Mutating a nanobody against a DUF4325 domain-containing protein

The target is a DUF4325 domain-containing protein from Enterobacterales: MSNVNIKLPRGDLASRRLAIPRRYQIEEAINGSNTVFLDLSEVESISESYADELFGVLTVKYGHEAVLQKVKISGAPKSVVKNIAIVIQRRKNEMLKKSVSVGSSFSYLATC

The starting nanobody, numbered sequentially along its chain rather than by an antibody scheme, is: QVQLVESGGGSVQPGESLRLSCQASGRSFSDLSMAWYRQAPGKQRELVARILPIGLEFYGDSAWGRFTISRDNTRNTVYLQMTSLNVEDTAVYYCNGIDGRDLADENARHYWGRGTQVTVSS

Predicted structure:
């Protein structure tokens, strides 16, 4: 097990499309059983769509516990921290509601 | 009202480890964003690490790769595990709390501990 360092681009992160390759980098590290250290020291802002692609999709795919255990963040402004937390919490809540509604059929939740 | 009490500070040699604890009393610990800040003599206070109510961890440059923040909501306690300490880590370490919903609100109420001294010297 080793650490993987990923530095996010400087400035305002707004485009979901541009978040996709960063999400793939994080996924590759997670699948390799690595802890991911994300450097947000040069990030000034993050949109909900960028944050959702980067963290929200991972939360749906791997569960919030795995994301929180495997991904650590450096340098983010408080507004960026809050937006990331909102996205993760929203997706966690969506997953819990689906779990209650659908029952114990776990194969259907893993492939959305 | 929330009261925060730090413990675990002390004197160590370079390369050694320390674990700081911060015990919260009062209501709603699980709703707080908890953090460790530090201030060395002649320096501005800086964020060391933060942990949100959901458990997401954030680290300042000085802590990156060496320190780990964690929380135990059943014990109302936040911890800072510090490893590979060096002389530049000498500072007073402060426990901080803020309602997680207020994190970006500059006027929000912060709760502060009195601080615990960490001294790293050969």
């Amino acid at each position: 097990m080793s650490n993987v360092n990923i530095k996010l681009p400087r400035g305002d992160l707004a485009s979901r499309r541009l978040a996709i390759p960063r999400r793939y980098q994080i996924e590759e590290a997670i699948n390799g059983s690595n802890t991911v250290f994300l450097d947000l020291s040069e990030v000034e802002s993050i949109s909900e769509s960028y944050a959702d692609e980067l963290f929200g999709v991972l939360t749906v795919k791997y569960g919030h516990e795995a994301v929180l255990q495997k991904v650590k963040i450096s340098g983010a402004p408080k507004s960026v921290v809050k937006n990331i937390a909102i996205v993760i919490q929203r997706r966690k809540n969506e997953m819990l509601k689906k779990s209650v509604s659908v029952g114990s059929s776990f194969s259907y939740l893993a492939t959305c | 009202q929330v009261q925060l009490v730090e413990s675990g500070g002390g004197s160590v040699q370079p390369g050694e480890s320390l674990r700081l604890s911060c015990q919260a009393s009062g209501r709603s610990f699980s709703d707080l964003s908890m953090a460790w800040y530090r201030q060395a003599p002649g320096k501005q206070r800086e964020l060391v690490a933060r942990i949100l109510p959901i458990g997401l961890e954030f680290y300042g440059d000085s802590a990156w790769g060496r320190f780990t923040i964690s929380r135990d909501n059943t014990r109302n306690t936040v911890y800072l595990q510090m490893t590979s300490l060096n002389v530049e880590d000498t500072a007073v370490y402060y426990c901080n709390g803020i309602d997680g919903r207020d994190l970006a609100d500059e006027n929000a109420r912060h709760y502060w501990g009195r601080g615990t001294q960490v001294t790293v010297s050969s």

Every structure and binding effect described here is computed, not measured.

The starting nanobody is the first parent, and it stays so until a candidate beats it. In its CDR2, Leu52 rests on target Val81, and Leu56 sits among target Leu68, Ile73, Ile84 and Ile88. Is valine in place of Leu52, with phenylalanine in place of Leu56, a gain-of-affinity change?

Result: No, predicted affinity is about the same, and the parent stays. Val52 only grazes target Val81 and Ala85. Phe56 trades target Ile84 for Phe55, Val67 and Val71, keeping its other neighbours. The ring's wider reach may offset the valine's looser fit.

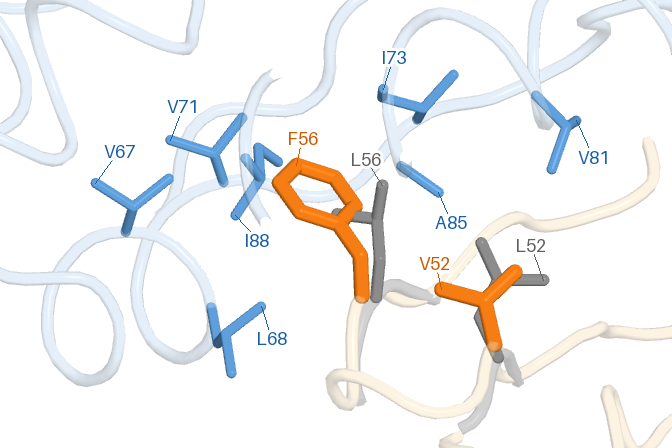
Valine in place of Leu52 and phenylalanine in place of Leu56 near target Leu68, Ile73, Val81 and Ile88, with old side chains gray, new ones orange and target residues blue. Dashes in these pictures mark polar contacts in a single prediction; the text counts only contacts that most of the models share.

In CDR3, Leu103 lies against target Val81, while His110 just brushes target Lys78. How would binding shift with alanine in place of Leu103 and isoleucine in place of His110?

Result: It is predicted to weaken sharply, with no reliable binding pose. Alanine may be too short to cover target Val81, though either mutation could be responsible.

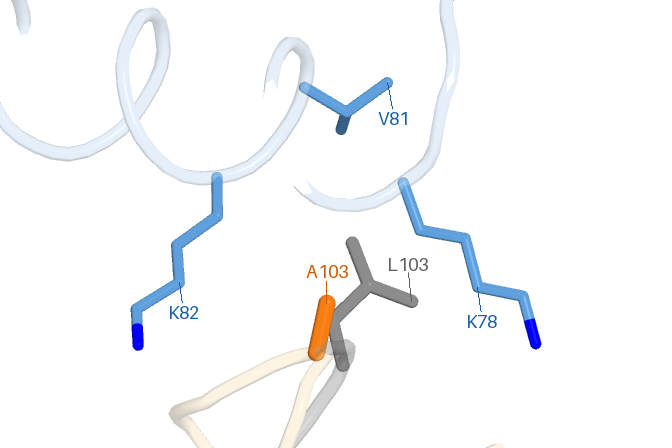
Alanine in place of Leu103, with target Lys78, Val81 and Lys82.

Tyr59 of CDR2 leans on target Lys72 and hydrogen-bonds through its backbone to target Ile73, Ser74 and Gly75. Does a candidate with valine in place of Tyr59 bind less well than the parent?

Result: Yes, less well by prediction. Val59 keeps the bonds to target Ile73 and Ser74 but loses Gly75 and Lys72, and the binder's framework Trp64 slips off target Ile73. Valine probably cannot cover the lysine's hydrocarbon stem as a ring does.

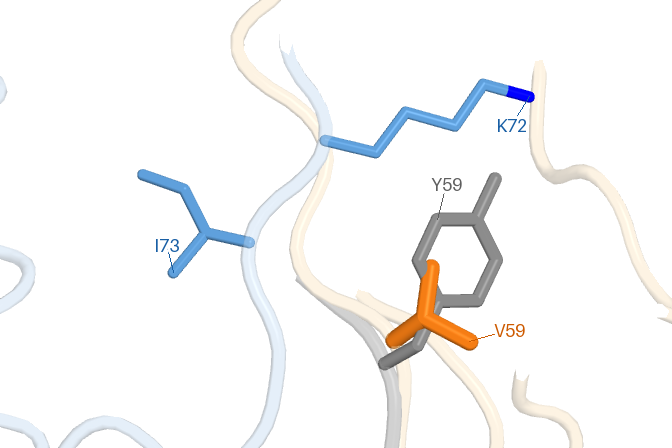
Valine in place of Tyr59, with target Lys72 and Ile73.

Beside the binder's Leu56 and its hydrophobic patch, Glu57 lies along target Lys72, forms a salt bridge with it, and bonds backbone to backbone with target Ile73. Would I regret ordering methionine in place of Leu56 with tyrosine in place of Glu57?

Result: Probably; computed binding gets much worse, and no trustworthy complex emerges. Methionine is still hydrophobic, whereas tyrosine cannot form the salt bridge, so position 57 is a plausible but unproven culprit.

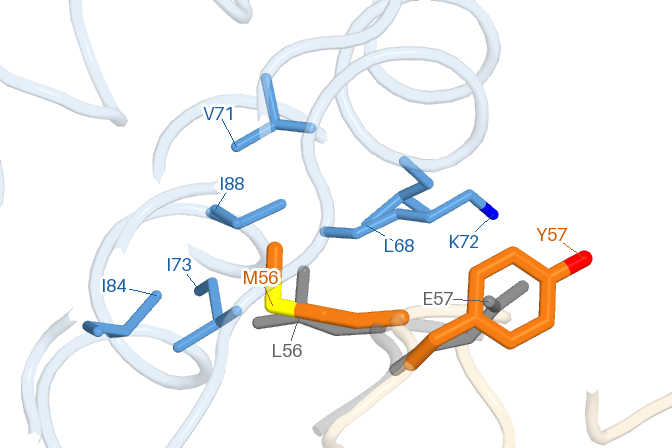
Methionine in place of Leu56 and tyrosine in place of Glu57, with target Leu68, Lys72, Ile73 and Ile84.

The binder's Leu56 and Leu103 both meet nonpolar side chains, the former around target Ile73 and the latter at target Val81. Rank asparagine in place of Leu56, plus phenylalanine in place of Leu103, against the parent: which binds more strongly?

Result: The parent, by a wide predicted margin. The candidate cannot be placed with confidence. Burying a polar amide among leucine and isoleucine side chains is likely costly, and the pairing leaves the effect of Phe103 unknown.

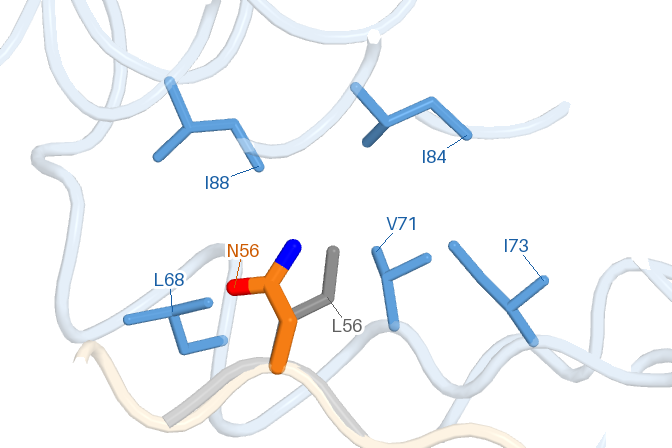
Asparagine in place of Leu56, laid onto the parent's pose, with target Leu68, Ile73, Ile84 and Ile88.

The next candidate has glycine in place of Leu56, the residue in the hydrophobic patch, and aspartate in place of Glu57, the partner of target Lys72. Compared with the parent, which binds more tightly?

Result: The parent is predicted to, by far, and the candidate finds no convincing pose. Glycine offers the patch no side chain and loosens the backbone, while aspartate keeps the charge but shortens its reach. Both may contribute.

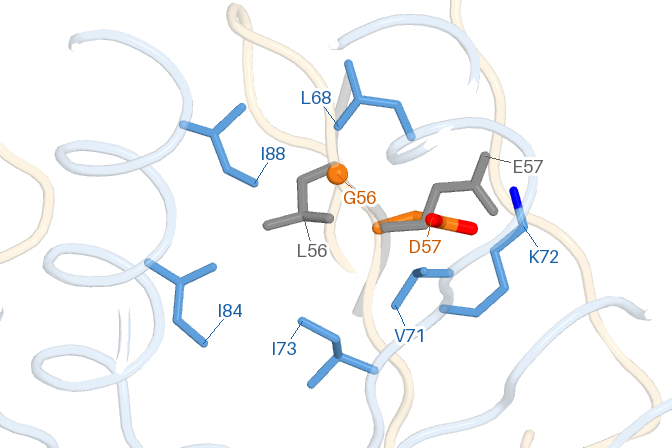
Glycine in place of Leu56 and aspartate in place of Glu57, laid onto the parent's pose, with target Leu68, Lys72 and Ile73.

Gly55 of CDR2 only skims target Leu68, which the neighbouring Leu56 contacts fully. Does serine in place of Gly55, with proline in place of Leu56, gain affinity?

Result: No, predicted affinity falls steeply, leaving the pose unresolved. Both mutations restrict the backbone, which could distort the loop, and proline lacks leucine's reach into the patch.

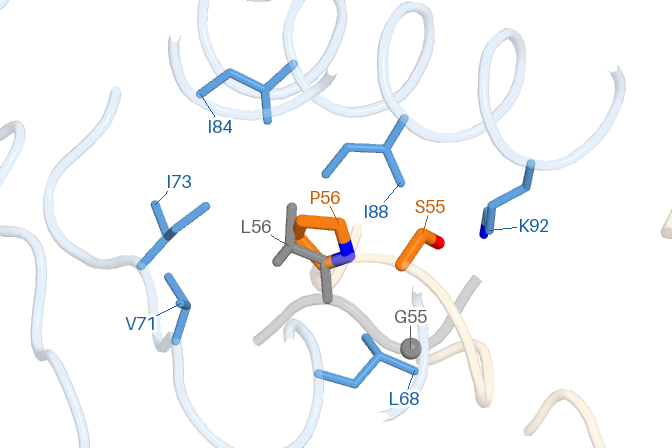
Serine in place of Gly55 and proline in place of Leu56, with target Leu68, Ile73, Ile84 and Ile88.

The binder's Glu57 pairs with target Lys72, and Ala104 of CDR3 lightly touches target Lys78, Ser79 and Lys82. How would binding shift with valine in place of Glu57 and tyrosine in place of Ala104?

Result: It would likely weaken greatly, as no dependable complex is modelled. Valine gives up the salt bridge, and tyrosine may crowd the target's helix, but the effects cannot be separated.

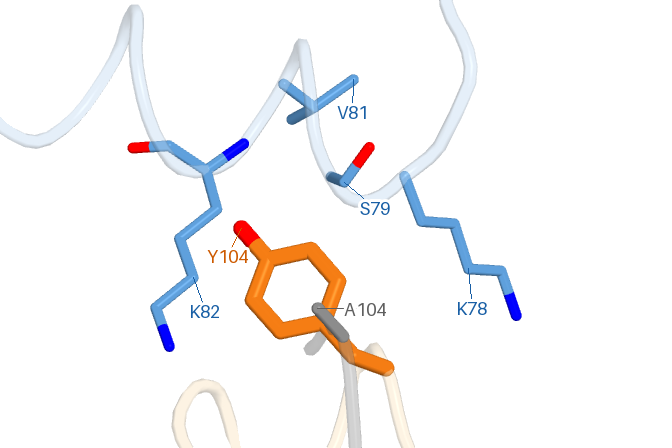
Tyrosine in place of Ala104, with target Lys78, Ser79, Val81 and Lys82.

The binder's Leu103 covers target Val81. Does a candidate with only threonine in place of Leu103 bind less well than the parent?

Result: Yes, it is predicted to bind less well. Thr103 makes no lasting contact with the target. In CDR2, Leu56 also loses target Ile84, and Tyr59 its bond to target Ser74. Position 103 seems to need a larger nonpolar side chain, which may steady the whole interface.

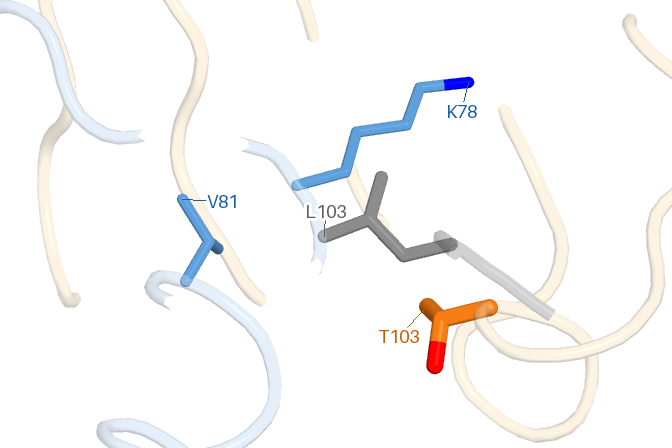
Threonine in place of Leu103, with target Lys78 and Val81.

Consider again the binder's leucines, Leu56 in the patch around target Ile73 and Leu103 on target Val81. Would I regret ordering tyrosine in place of Leu56 and tyrosine in place of Leu103?

Result: Probably; modelled binding gets worse. Tyr56 reaches target Phe55 and His64 but leaves Ile84, and Tyr103 lies on target Lys78 and Val81. The binder's Ile54 gains a backbone bond to target His64, while Tyr59 and Arg101 lose theirs to target Ser74 and Lys82. Since phenylalanine was tolerated at position 56, a hydroxyl in that patch may be the burden, though Tyr103 could share the blame.

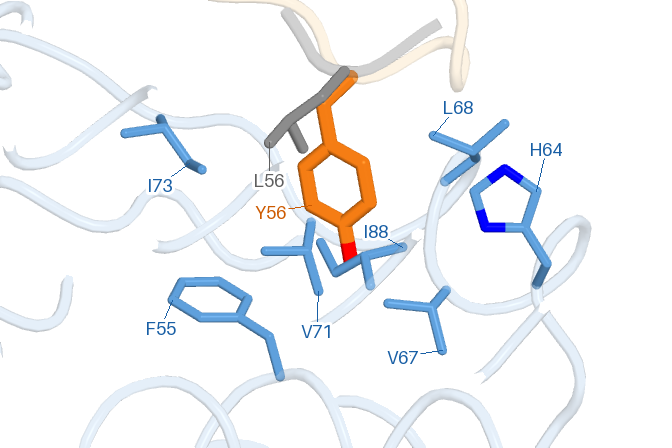
Tyrosine in place of Leu56, with target Phe55, His64, Leu68, Ile73 and Ile88.

Ser33 of CDR1 has no steady target contact, and Phe58 of CDR2 sits against target Ile73, Ala76 and Val81. Rank valine in place of Ser33, plus leucine in place of Phe58, against the parent: which binds more strongly?

Result: The candidate appears stronger in the prediction and becomes the parent. Val33 stays off the target, Leu58 retains only target Ile73, and Tyr59 loses its bonds to target Ser74 and Gly75. In CDR3, however, Leu103 gains target Lys82 and Ala104 settles onto target Ser79. A smaller residue at 58 may let the binder seat differently, or Val33 may act indirectly; neither mutation is isolated.

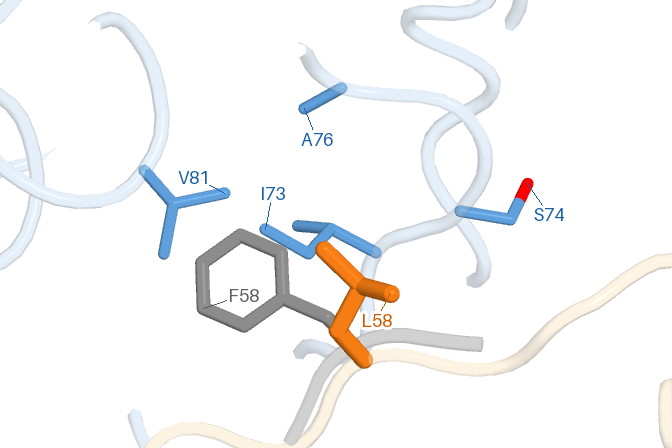
Leucine in place of Phe58, with target Ile73, Ser74, Ala76 and Val81.

Asp99 of CDR3 makes no regular contact with the target. Compare proline in place of Asp99 with the new parent: which binds more tightly?

Result: Neither; they look equivalent in the models, so the parent stays. Pro99 is also clear of the target, which probably explains the tolerance. The binder's Leu58 picks up target Val81, while Leu103 and Ala104 give up their recent gains.

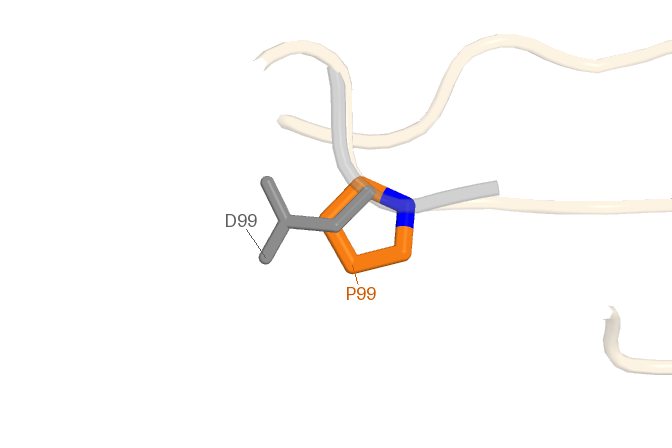
Proline in place of Asp99, with no target residue close enough to be drawn.

In the parent, Leu58 touches target Ile73, and Leu103 lies among target Lys78, Val81 and Lys82. Is phenylalanine in place of Leu58, with arginine in place of Leu103, a gain-of-affinity change?

Result: No, it greatly reduces predicted affinity, and the binding mode becomes uncertain. Phe58 was compatible with the starting complex, so suspicion falls mainly on Arg103, which would bring positive charge between the target's lysines.

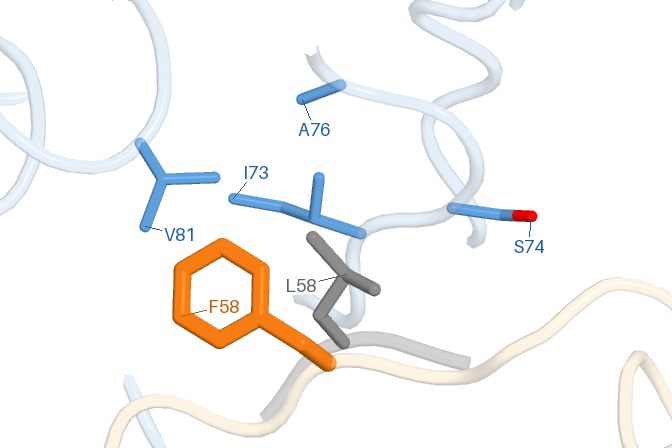
Phenylalanine in place of Leu58, with target Ile73, Ser74, Ala76 and Val81.

The parent's Leu56 nestles against target Leu68, Ile73 and Ile84. How would binding shift with just serine in place of Leu56?

Result: It is expected to weaken drastically, with no credible pose left. This lone mutation shows that the position matters in its own right, most likely because a small polar side chain leaves the hydrophobic patch unfilled.

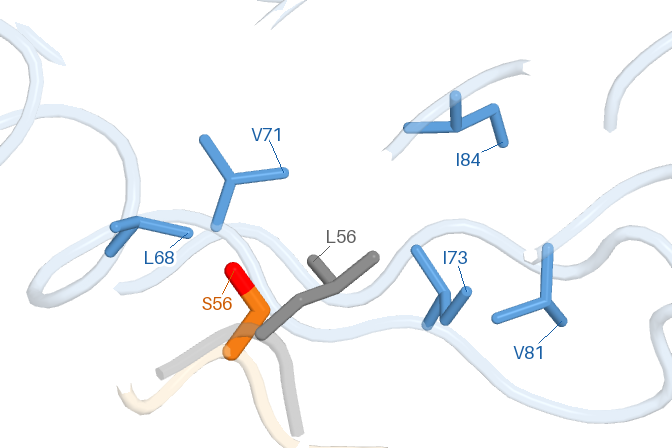
Serine in place of Leu56, laid onto the parent's pose, with target Leu68, Ile73 and Ile84.

The parent's Glu57 still holds target Lys72 by packing and charge, and target Ile73 through the backbone. Does a candidate with aspartate in place of Glu57 bind less well?

Result: Yes, less well in the prediction. Asp57 keeps both interactions with target Lys72 but loses the backbone bond to Ile73, although the binder's Leu58 gains target Val81. The shorter side chain may reach the lysine only by pulling the backbone out of line.

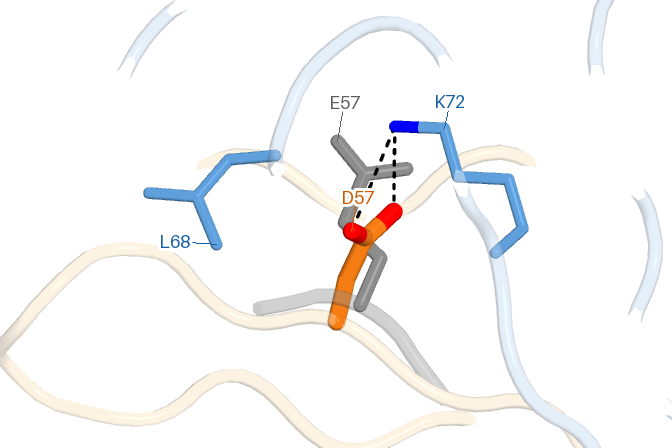
Aspartate in place of Glu57, with target Leu68 and Lys72.

Besides Glu57 on target Lys72, the parent has Ala104 resting on target Ser79. Would I regret ordering glutamine in place of Glu57 with phenylalanine in place of Ala104?

Result: Probably; predicted binding gets worse. Gln57 keeps the backbone bond to target Ile73 and adds a hydrogen bond to the backbone of target Leu68, but the salt bridge is gone. Phe104 lies on target Lys78 and Lys82, while the binder's Leu52 loses target Val81 and Arg101 its bond to target Lys82. The missing charge, the added bulk or both could explain this.

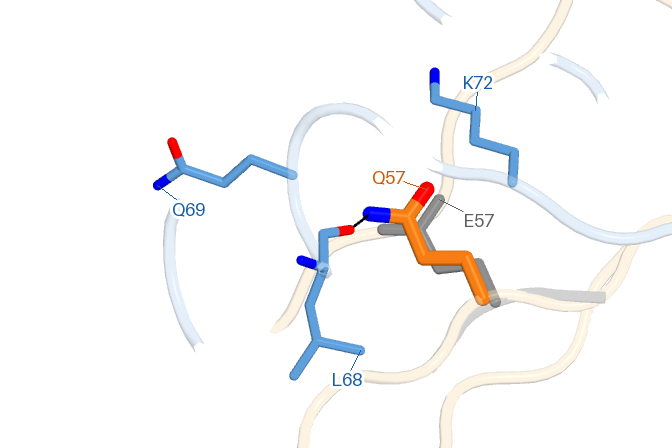
Glutamine in place of Glu57, with target Leu68, Gln69 and Lys72.

The parent's Tyr59 covers target Lys72 and pairs with the backbone of target Ile73, while Leu103 meets target Lys78, Val81 and Lys82. Rank phenylalanine in place of Tyr59, plus phenylalanine in place of Leu103, against the parent: which binds more strongly?

Result: The candidate is predicted to be stronger and becomes the parent. Phe59 preserves the tyrosine's contacts, suggesting the hydroxyl is dispensable. Phe103 rests on target Lys78 and Val81. The binder's Ala104 moves from target Ser79 onto Lys78 and Lys82, and Leu58 gains target Val81, though Arg101 loses its bond to target Lys82. A flat nonpolar ring plausibly suits valine and lysine stems, but the credit belongs to the pair.

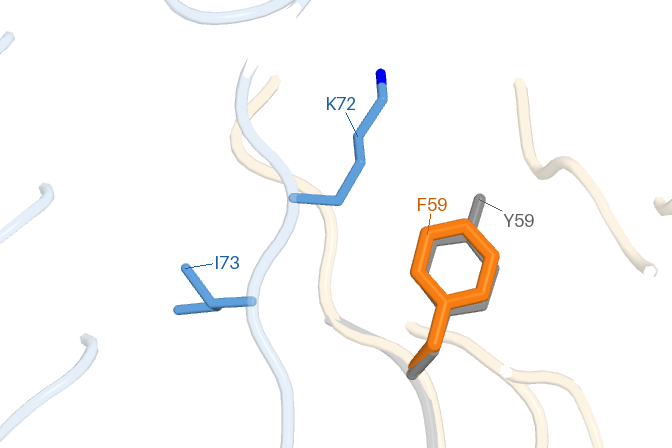
Phenylalanine in place of Tyr59, with target Lys72 and Ile73.

The parent's Leu58 now touches target Ile73 and Val81. Compare glutamate in place of Leu58 with the parent: which binds more tightly?

Result: The glutamate candidate, according to the prediction, and it is kept. Glu58 leaves target Val81 but stays against Ile73 and hydrogen-bonds to the backbone of target Ala76. Its stem apparently supplies enough packing while its carboxylate satisfies an exposed backbone group in the target's loop.

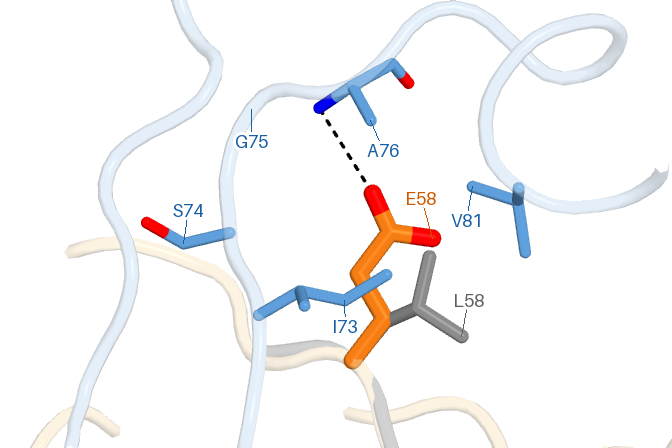
Glutamate in place of Leu58, with target Ile73, Ser74, Gly75, Ala76 and Val81.

That candidate is the best overall, with a confidently modelled interface and far better predicted binding than the start. It carries valine in place of Ser33, glutamate in place of Phe58, and phenylalanine in place of both Tyr59 and Leu103: QVQLVESGGGSVQPGESLRLSCQASGRSFSDLVMAWYRQAPGKQRELVARILPIGLEEFGDSAWGRFTISRDNTRNTVYLQMTSLNVEDTAVYYCNGIDGRDFADENARHYWGRGTQVTVSS

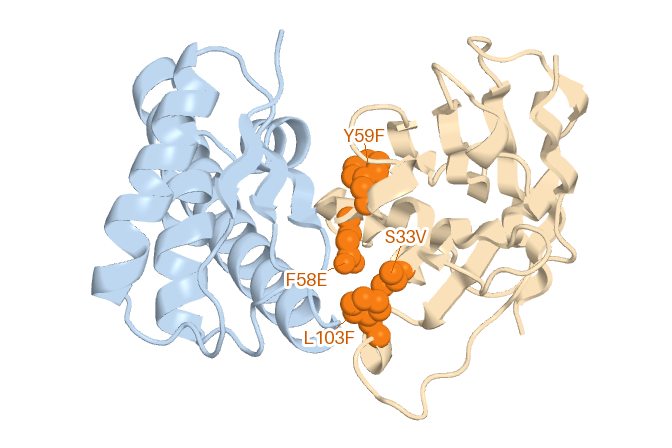
The final complex, with the target pale blue, the binder pale orange and side chains that differ from the start as orange spheres.

The predictions favor a binder whose CDR2 runs along the target's strand at Lys72 and Ile73. Position 56 needs a sizeable hydrophobe for target Leu68, Ile73 and Ile84: leucine serves, and phenylalanine appears tolerated. Position 57 does best with glutamate, which provides both the salt bridge and the backbone pairing. Position 58 favors glutamate for the backbone of target Ala76, and position 59 an aromatic ring over target Lys72. Framework Trp64, never varied, adds packing on target Phe37, Ile73 and Ser74.

On the target's helix, the predictions favor a large nonpolar residue at binder position 103, against Lys78 and Val81, with alanine retained at 104. They argue against small or polar residues at 56 and 103, shortening or neutralizing Glu57, and valine at 59. Positive charge at 103 and bulky rings at 104 also look unfavorable, though these appear only alongside other mutations.